Designing an antibody against a DUF192 domain-containing protein

The target is a DUF192 domain-containing protein from Acidimicrobiales, or possibly one domain of it: MALVPWLVRNGDVLASVETAATHRERRRGLIGRDPLDGVLRMRARSVHTFGMRVPIDVVTCVPTGASGYRVARVLTVVPRRVTRPSLTASVVFEAEAGSFRRWDVRAGDRLEVRGDD

The starting binder is an antibody Fv: VH: EVQLQESGPSLVKPSQTLSLTCSVTGDSIEKKEGSWIRKFPGNKLEYMGYILRIRPINYHPSLKSRISITRDTSKNQHYLQLSSVTTEDTATYYCANGPPKYWGEGTLVTVSA VL: DIVLTQSPATLSVTPGDSVSLSCRASQSVGDDLHWYQQKSHESPRLLIKYADELESGIPSRFSGSGSGTDFTLSINSVETEDFGMYFCQQDDSSLRTFGGGTKLEIK

Predicted starting complex, target first:
Amino acid sequence: MALVPWLVRNGDVLASVETAATHRERRRGLIGRDPLDGVLRMRARSVHTFGMRVPIDVVTCVPTGASGYRVARVLTVVPRRVTRPSLTASVVFEAEAGSFRRWDVRAGDRLEVRGDD
Amino acid sequence: EVQLQESGPSLVKPSQTLSLTCSVTGDSIEKKEGSWIRKFPGNKLEYMGYILRIRPINYHPSLKSRISITRDTSKNQHYLQLSSVTTEDTATYYCANGPPKYWGEGTLVTVSA
Amino acid sequence: DIVLTQSPATLSVTPGDSVSLSCRASQSVGDDLHWYQQKSHESPRLLIKYADELESGIPSRFSGSGSGTDFTLSINSVETEDFGMYFCQQDDSSLRTFGGGTKLEIK
């Protein structure tokens, strides 16, 4: 069983993390993936939902170090949209709609990805 | 109110395995970091490692071959095992939850022939 | 490994003085630098998280500043209950490390 990193806030585990590392993976995001009970991380300043059939939750983040992030925006993005690019937020976490509200993630929160090493 | 308590032997002979238990009350450990930290004579702290869910995330490199951090969420406990101990492992051992915010009282473990 | 160097090793002061404790990292840790207090015969207590965020329940006379490699913990008007050890800890990588500590003692 492959071990995946965890998204953590103040020592509390919120979700498992998958990373979209290739250009193709970043372009596709959640499109065509199996249901994800966690989040998808990618380096991106903008997110699109062309090809999605349902809304997704998006958290845009400013990296604060090797594994740390500060949440800039928490969005729900309906299908067939693209978000405005951010000058400072260069990492995005995508999840099933409602996920970040359920975890009570807000702008200004500090997130960490642990177990990536 | 979250409370943590370390338990285990206070004296261990060289070459034996040190086993400590951290019992947690007041909150579930399932989604919380479980950490082990030790304080050597001379007031030096070492972060030994931590566990998220059921997986240890990071062990101190000097301990990697000798350390195991595990947990049992049904008992709300974390465990530390440190094998092949020497007198250099004499320290006060703490468990902690969260970015470590909640700490146990610590337990002194002496390694002596 | 990221080494945290704390200075001074010992700081002797009179209650009412204001003091600053230094922590320098061997490489940038961003703002993933935290401060702990440990009084004699007690467990460590988290004071400051993320360089400058005061932990709930900690008196406002404590403050933190810095980013990257140079960090400072400040205590405005030291009280008698503040004497003890102070440690910085970095959390920017999966391997967490502590500084060597600063002992704050009564002059």

The site centres on target strands carrying hydrophobic W6, V8 and V13 and charged D12, R110, E112 and R114, with loops around them. Numbering runs sequentially along each chain and follows no antibody scheme. All structures and outcomes here are computed by a predictive model, not measured. Each round alters the parent sequence, the best design so far.

What happens with heavy-chain G98Q and light-chain D91E, D92F and S94Y? Heavy-chain G98 grazes target N10 and G11. Light-chain D91 forms a salt bridge with target R114, light-chain D92 rests against target G65 and A66, and light-chain S94 brushes target D117. The predicted effect is strongly negative. No reliable pose emerges, so crowding by the larger side chains is only a guess.

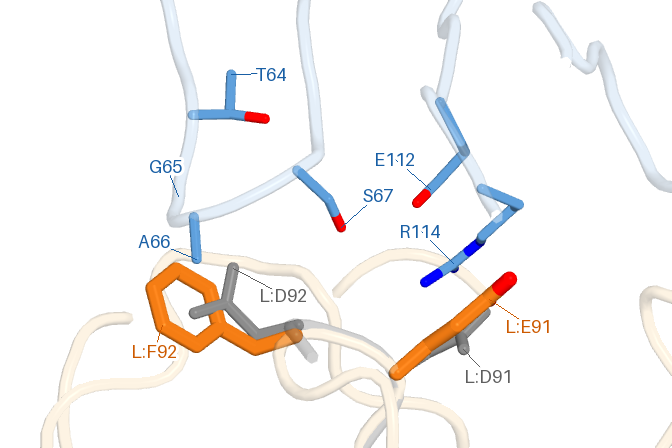
Light-chain D92F and D91E are laid onto the parent pose near target A66 and R114, with old side chains gray, new ones orange and target residues blue. Dashes in these pictures mark polar contacts in a single prediction; the text counts only contacts that most of the models share.

What about heavy-chain R53K and G98N with light-chain D92G and S94N? Heavy-chain R53 lies against target W6 and V13, and the other positions are those just described. This variant is far inferior by the score. The model cannot place it confidently, and no single swap can be blamed.

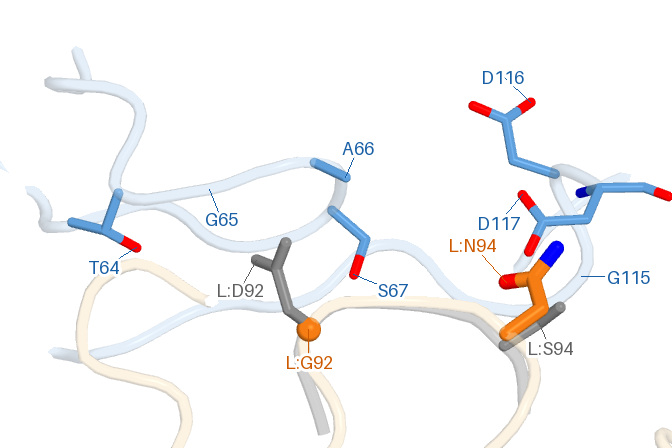
Light-chain D92G and S94N are laid onto the parent pose near target A66 and D117.

Does heavy-chain I57L matter, where isoleucine touches target R114 and G115? Predicted binding is essentially unchanged, and the parent sequence stays. Leucine keeps only the target G115 contact, while heavy-chain R55 gains a hydrogen bond to that residue's backbone, perhaps an even trade.

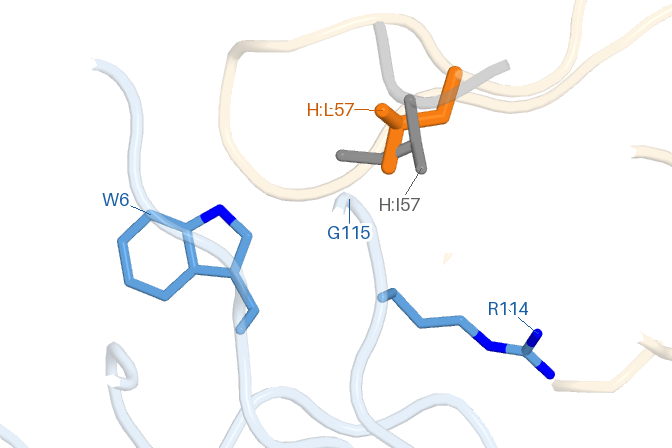
Heavy-chain I57L is shown with target W6, R114 and G115.

What does heavy-chain E33V do? The glutamate sits against target G11, and their backbones share a hydrogen bond. The swap is predicted to weaken binding greatly, leaving no dependable pose. Valine could make the same backbone bond, so the lost charge may matter in these surroundings.

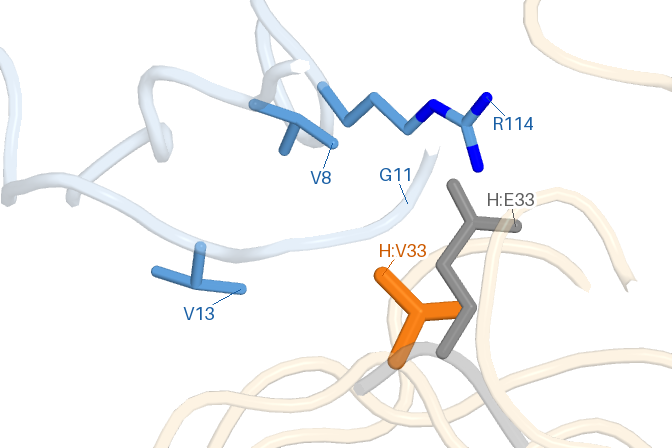
Heavy-chain E33V is shown with target V8, G11 and R114.

How does heavy-chain I57L fare alongside light-chain D32N and D91T? Both aspartates lie near target E112, and light-chain D91 also pairs with target R114. The set is predicted to boost binding and becomes the parent sequence. Light-chain N32 hydrogen-bonds to the backbone of target T64, while light-chain T91 gives up the salt bridge but keeps its backbone bond to target R114. Relief of repulsion between acids is a likely reason, though neither light-chain swap is tested alone.

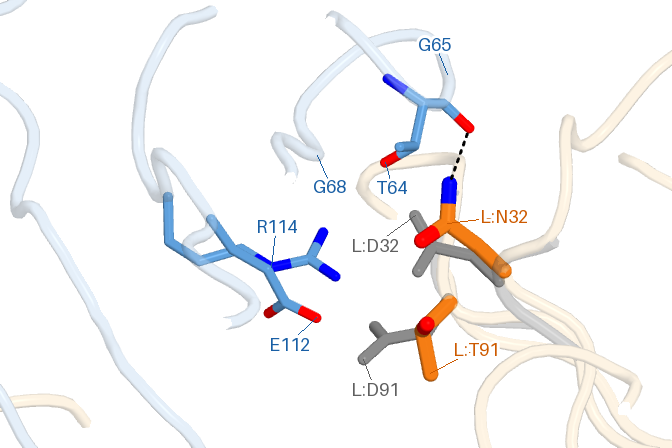
Light-chain D91T and D32N appear with target T64, E112 and R114.

What follows from light-chain G30K, Y50W and S94A? The tyrosine leans on target R110 and hydrogen-bonds to target E112. The glycine skims target T64, and the serine skims target R114 and D117. The swaps are predicted to diminish binding sharply, with no trustworthy pose. Losing the tyrosine hydroxyl may contribute.

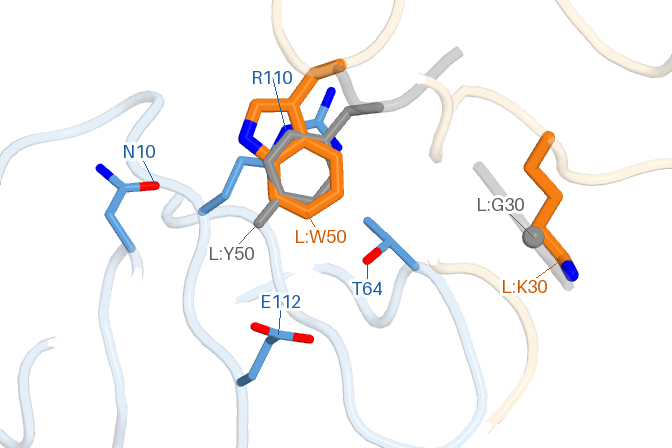
Light-chain Y50W and G30K appear with target T64, R110 and E112.

Where do heavy-chain L52I and R55Q lead? The leucine nestles against target W6, V13 and R114, while the arginine touches target L3 and bonds to the backbone of target V4. The pair is predicted to strengthen binding and is carried forward. Both new residues keep those contacts, and glutamine also presses against target V4. Heavy-chain L57 now reaches target L3 and R114, although heavy-chain R53 leaves target V13. The loop may fit this largely hydrophobic patch more closely.

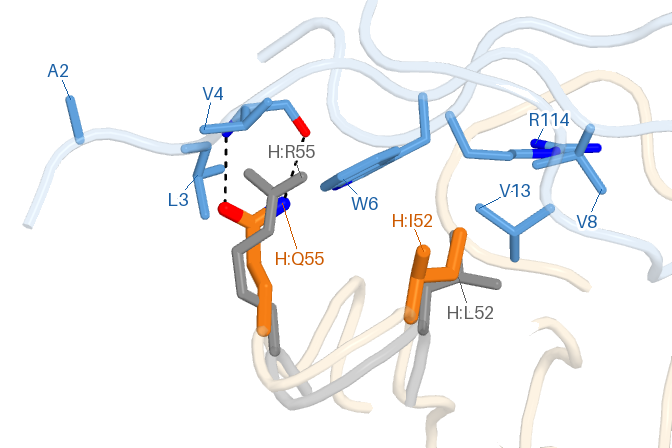
Heavy-chain L52I and R55Q are drawn with target L3, V4, W6 and V13.

What if heavy-chain K31Y joins light-chain N32T, Y50K and R96N? Heavy-chain K31 and light-chain N32 bond to the backbones of target V13 and T64, respectively. Light-chain Y50 lies on target R110, and light-chain R96 pairs with target E112 near target R114. The result is far inferior by the score. Light-chain K50 gains a salt bridge to target E112 and heavy-chain E33 gains one to target R114, but light-chain positions 53 and 96 lose theirs. Salt bridges may not be interchangeable, though the contacts do not explain so large a drop.

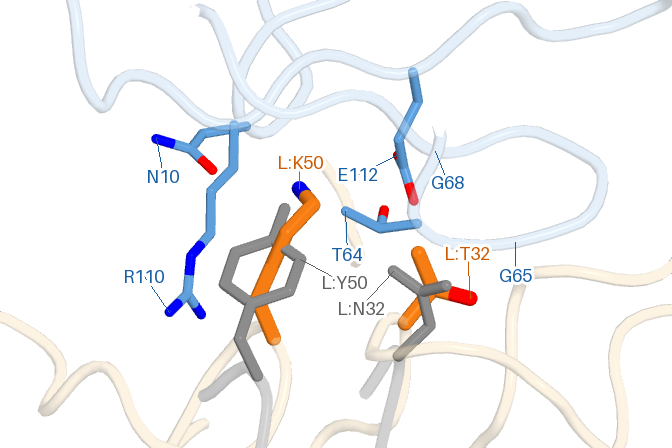
Light-chain Y50K and N32T are drawn with target T64, R110 and E112.

How about heavy-chain K31N with light-chain G30M, T91P and S94D? The lysine and threonine use their backbones to bond to target V13 and R114, respectively, while the glycine and serine make only glancing contact. The predicted effect is negative. Those backbone bonds survive and methionine meets target T64, but light-chain D92, S93 and R96 lose their bonds to target S67, R114 and E112, respectively. The light-chain CDR3 loop may have shifted.

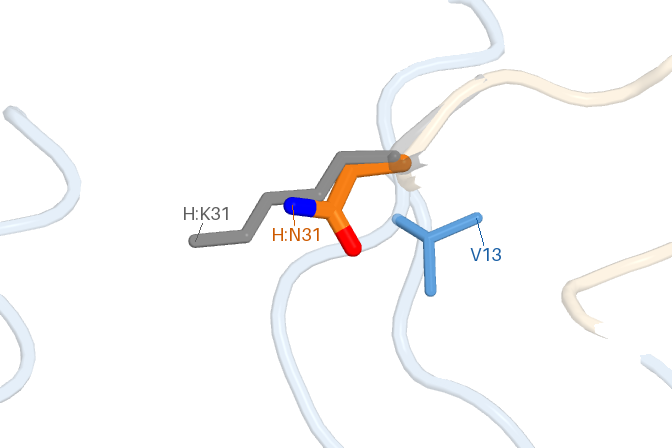
Heavy-chain K31N is shown beside target V13.

What comes of pairing heavy-chain E33V with light-chain R96H? The glutamate now touches target V8 and G11 and lies near target E112, the arginine's salt-bridge partner. Predicted binding holds about level, and neither swap is kept. Valine preserves the packing and backbone bond, while histidine only brushes target R114. Removing like-charge neighbours of target E112 and R114 may offset the loss of the salt bridge and nearby hydrogen bonds.

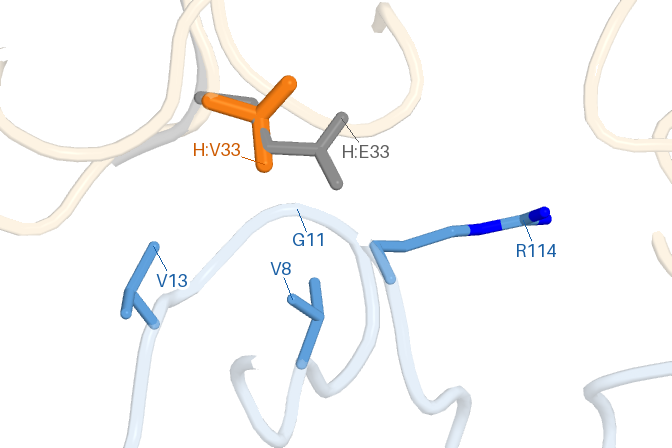
Heavy-chain E33V appears among target V8, G11, V13 and R114.

Do heavy-chain K31R and light-chain E53S change anything? The lysine pairs backbones with target V13, and the glutamate forms a salt bridge with target R110. The predicted effect is neutral, so the parent sequence stands. Arginine adds hydrogen bonds to the backbone of target V13 and L14, possibly balancing the salt bridge that serine cannot make.

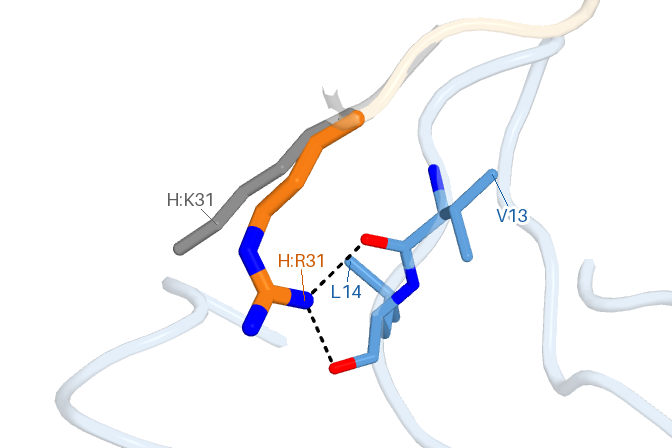
Heavy-chain K31R is shown with target V13 and L14.

What of light-chain G30S alone, where glycine just reaches target T64? It is superior by the score and joins the parent sequence. Serine lightly touches target T64 and G65, and light-chain D92 loses its packing against the latter. These contacts do not explain the gain, though serine might steady the loop.

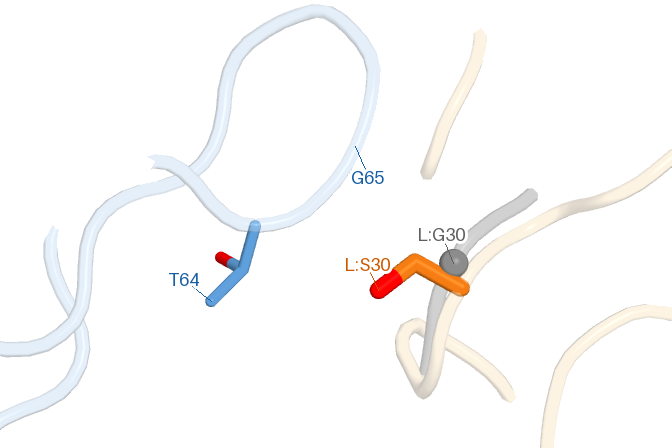
Light-chain G30S is shown with target T64 and G65.

What would you expect from light-chain N32A, Y50F and R96A? The asparagine bonds to the backbone of target T64, while the tyrosine and arginine both engage target E112. The swaps are predicted to weaken binding severely, and the pose becomes uncertain. Stripping these polar groups together probably leaves a charged surface short of partners.

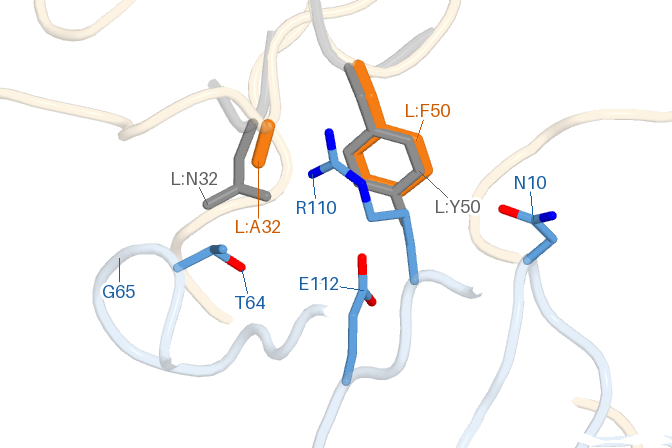
Light-chain Y50F and N32A are laid onto the parent pose near target T64, R110 and E112.

And heavy-chain K32R and Q55N with light-chain D92T and S94W? The lysine pairs with target D12, and the glutamine contacts target L3 and V4. The aspartate bonds to the backbone of target A66, and the serine grazes target R114. The predicted effect is heavily negative. Altered reach or added bulk could be responsible, but there is no convincing pose to check.

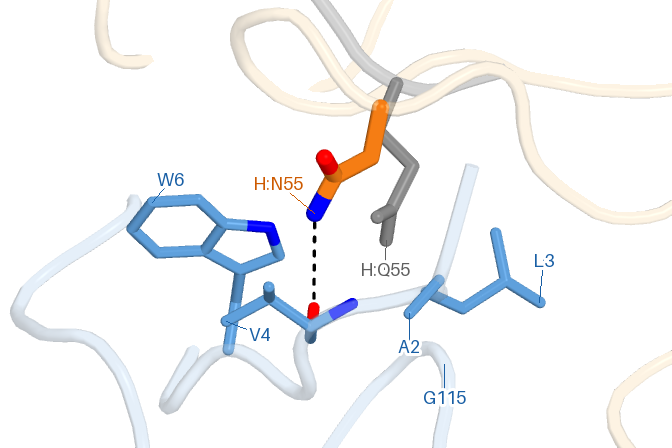
Heavy-chain Q55N is drawn with target L3, V4 and W6.

How does heavy-chain E33V behave with heavy-chain P100L? The glutamate still adjoins target G11, and the proline has no lasting target contact. The pair is predicted to diminish binding. Valine holds target G11 and leucine finds no steady partner, while light-chain S93 loses its backbone bond to target R114. Either the lost charge or the lost rigidity of proline could matter.

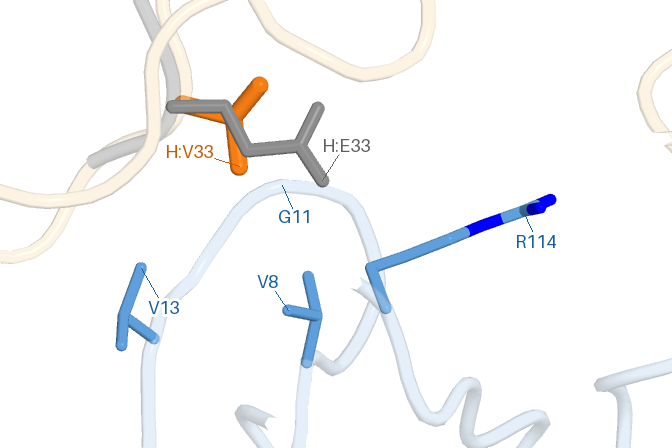
Heavy-chain E33V is drawn near target V8, G11 and R114.

Where do heavy-chain I52M, R53I and G98Q take the design, together with light-chain N32S? The isoleucine sits against target W6, V13 and R114, and the arginine also leans on target W6. The glycine skims target N10 and G11, and the asparagine bonds to the backbone of target T64. The variant is far inferior by the score and cannot be placed reliably. The fit around target W6 may be disturbed, though any of the swaps could contribute.

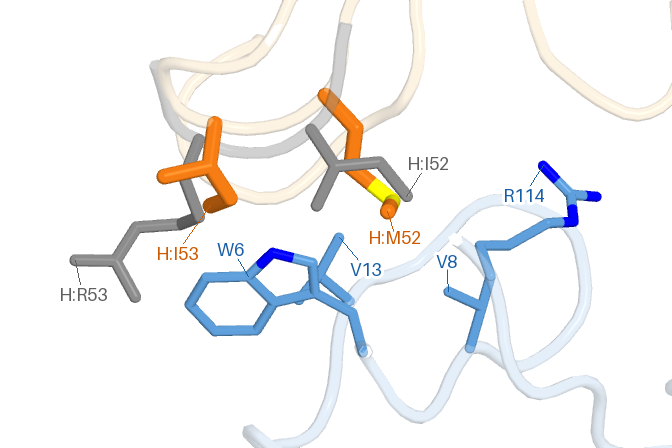
Heavy-chain I52M and R53I appear with target W6, V8, V13 and R114.

What do heavy-chain N58G and light-chain L95P bring, when neither old residue steadily touches the target? The variant is about equal by the score and is not kept. The new residues also find no lasting contact. Light-chain S93 and R96 lose bonds to target R114 and E112, perhaps offset by less repulsion between heavy-chain E33 and target E112.

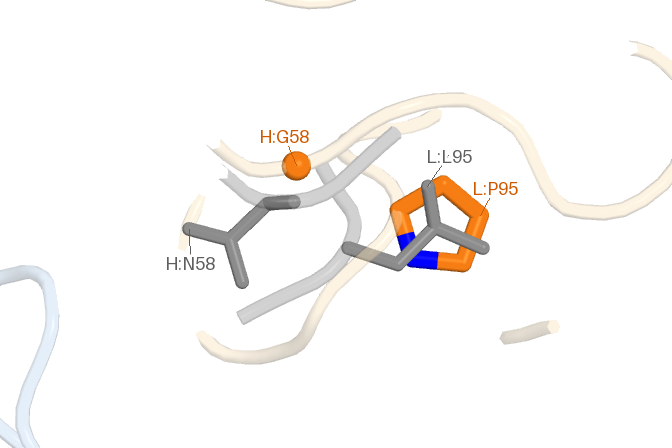
Heavy-chain N58G and light-chain L95P are shown with no target residue near enough to draw.

What happens when heavy-chain E33V and N58G meet light-chain S93K and R96H? The glutamate adjoins target G11, and the asparagine has no steady contact. The serine's backbone bonds to target R114, and the arginine pairs with target E112. The combination is predicted to strengthen binding and is adopted. Valine retains target G11, and histidine gives up the salt bridge. Lysine keeps the backbone bond and joins light-chain D92 against target A66, while light-chain S94 gains hydrogen bonds to target D117. A better-seated light-chain loop is plausible, but no variant isolates the lysine's part.

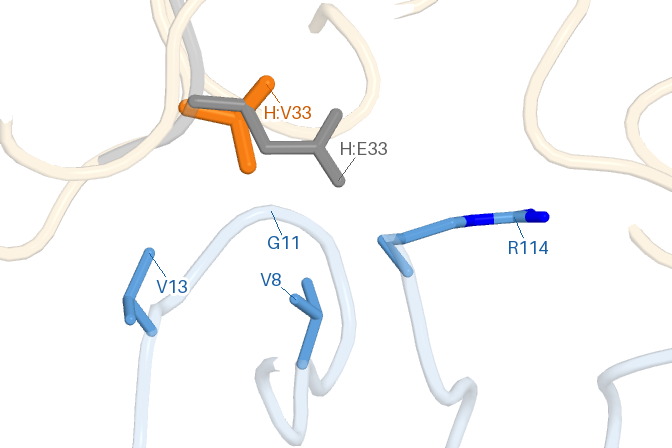
Heavy-chain E33V is shown with target V8, G11, V13 and R114.

That round gives the best design overall: VH: EVQLQESGPSLVKPSQTLSLTCSVTGDSIEKKVGSWIRKFPGNKLEYMGYIIRIQPLGYHPSLKSRISITRDTSKNQHYLQLSSVTTEDTATYYCANGPPKYWGEGTLVTVSA VL: DIVLTQSPATLSVTPGDSVSLSCRASQSVSDNLHWYQQKSHESPRLLIKYADELESGIPSRFSGSGSGTDFTLSINSVETEDFGMYFCQQTDKSLHTFGGGTKLEIK

It carries heavy-chain E33V, L52I, R55Q, I57L and N58G, and light-chain G30S, D32N, D91T, S93K and R96H. It is far superior to the start by the score, and its interface is predicted with confidence.

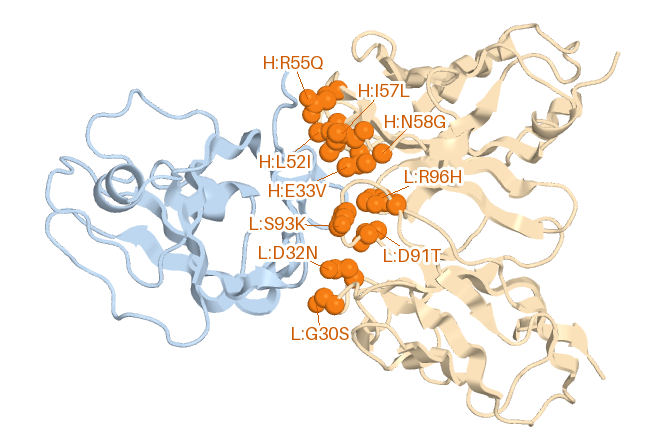
The whole final complex is shown with the target pale blue, the binder pale orange and the side chains that differ from the start as orange spheres.

So what does this target want from a binder? On the heavy chain, the predictions favor branched hydrophobic side chains at 52 and 57 over target L3, W6, V13 and R114, with a glutamine at 55 reaching the backbone of target V4. Heavy-chain positions 31 and 33 pair backbones with target V13 and G11, while the lysine between them meets target D12.

On the light chain, they favor neutral polar residues over acids at 32 and 91, near target E112. Light-chain Y50 spans target R110 and E112, and acids at light-chain 31 and 53 pair with target R110. Light-chain D92, K93 and a small, polar S94 hold the target loops around A66 and D117.

The predictions disfavor combinations that enlarge heavy-chain G98 or replace light-chain N32, Y50, D92 or S94, though none of these changes is tested alone. They also make heavy-chain E33V depend on its company: it avoids a predicted loss only in variants that carry light-chain R96H, which suggests those opposite charges are best removed together.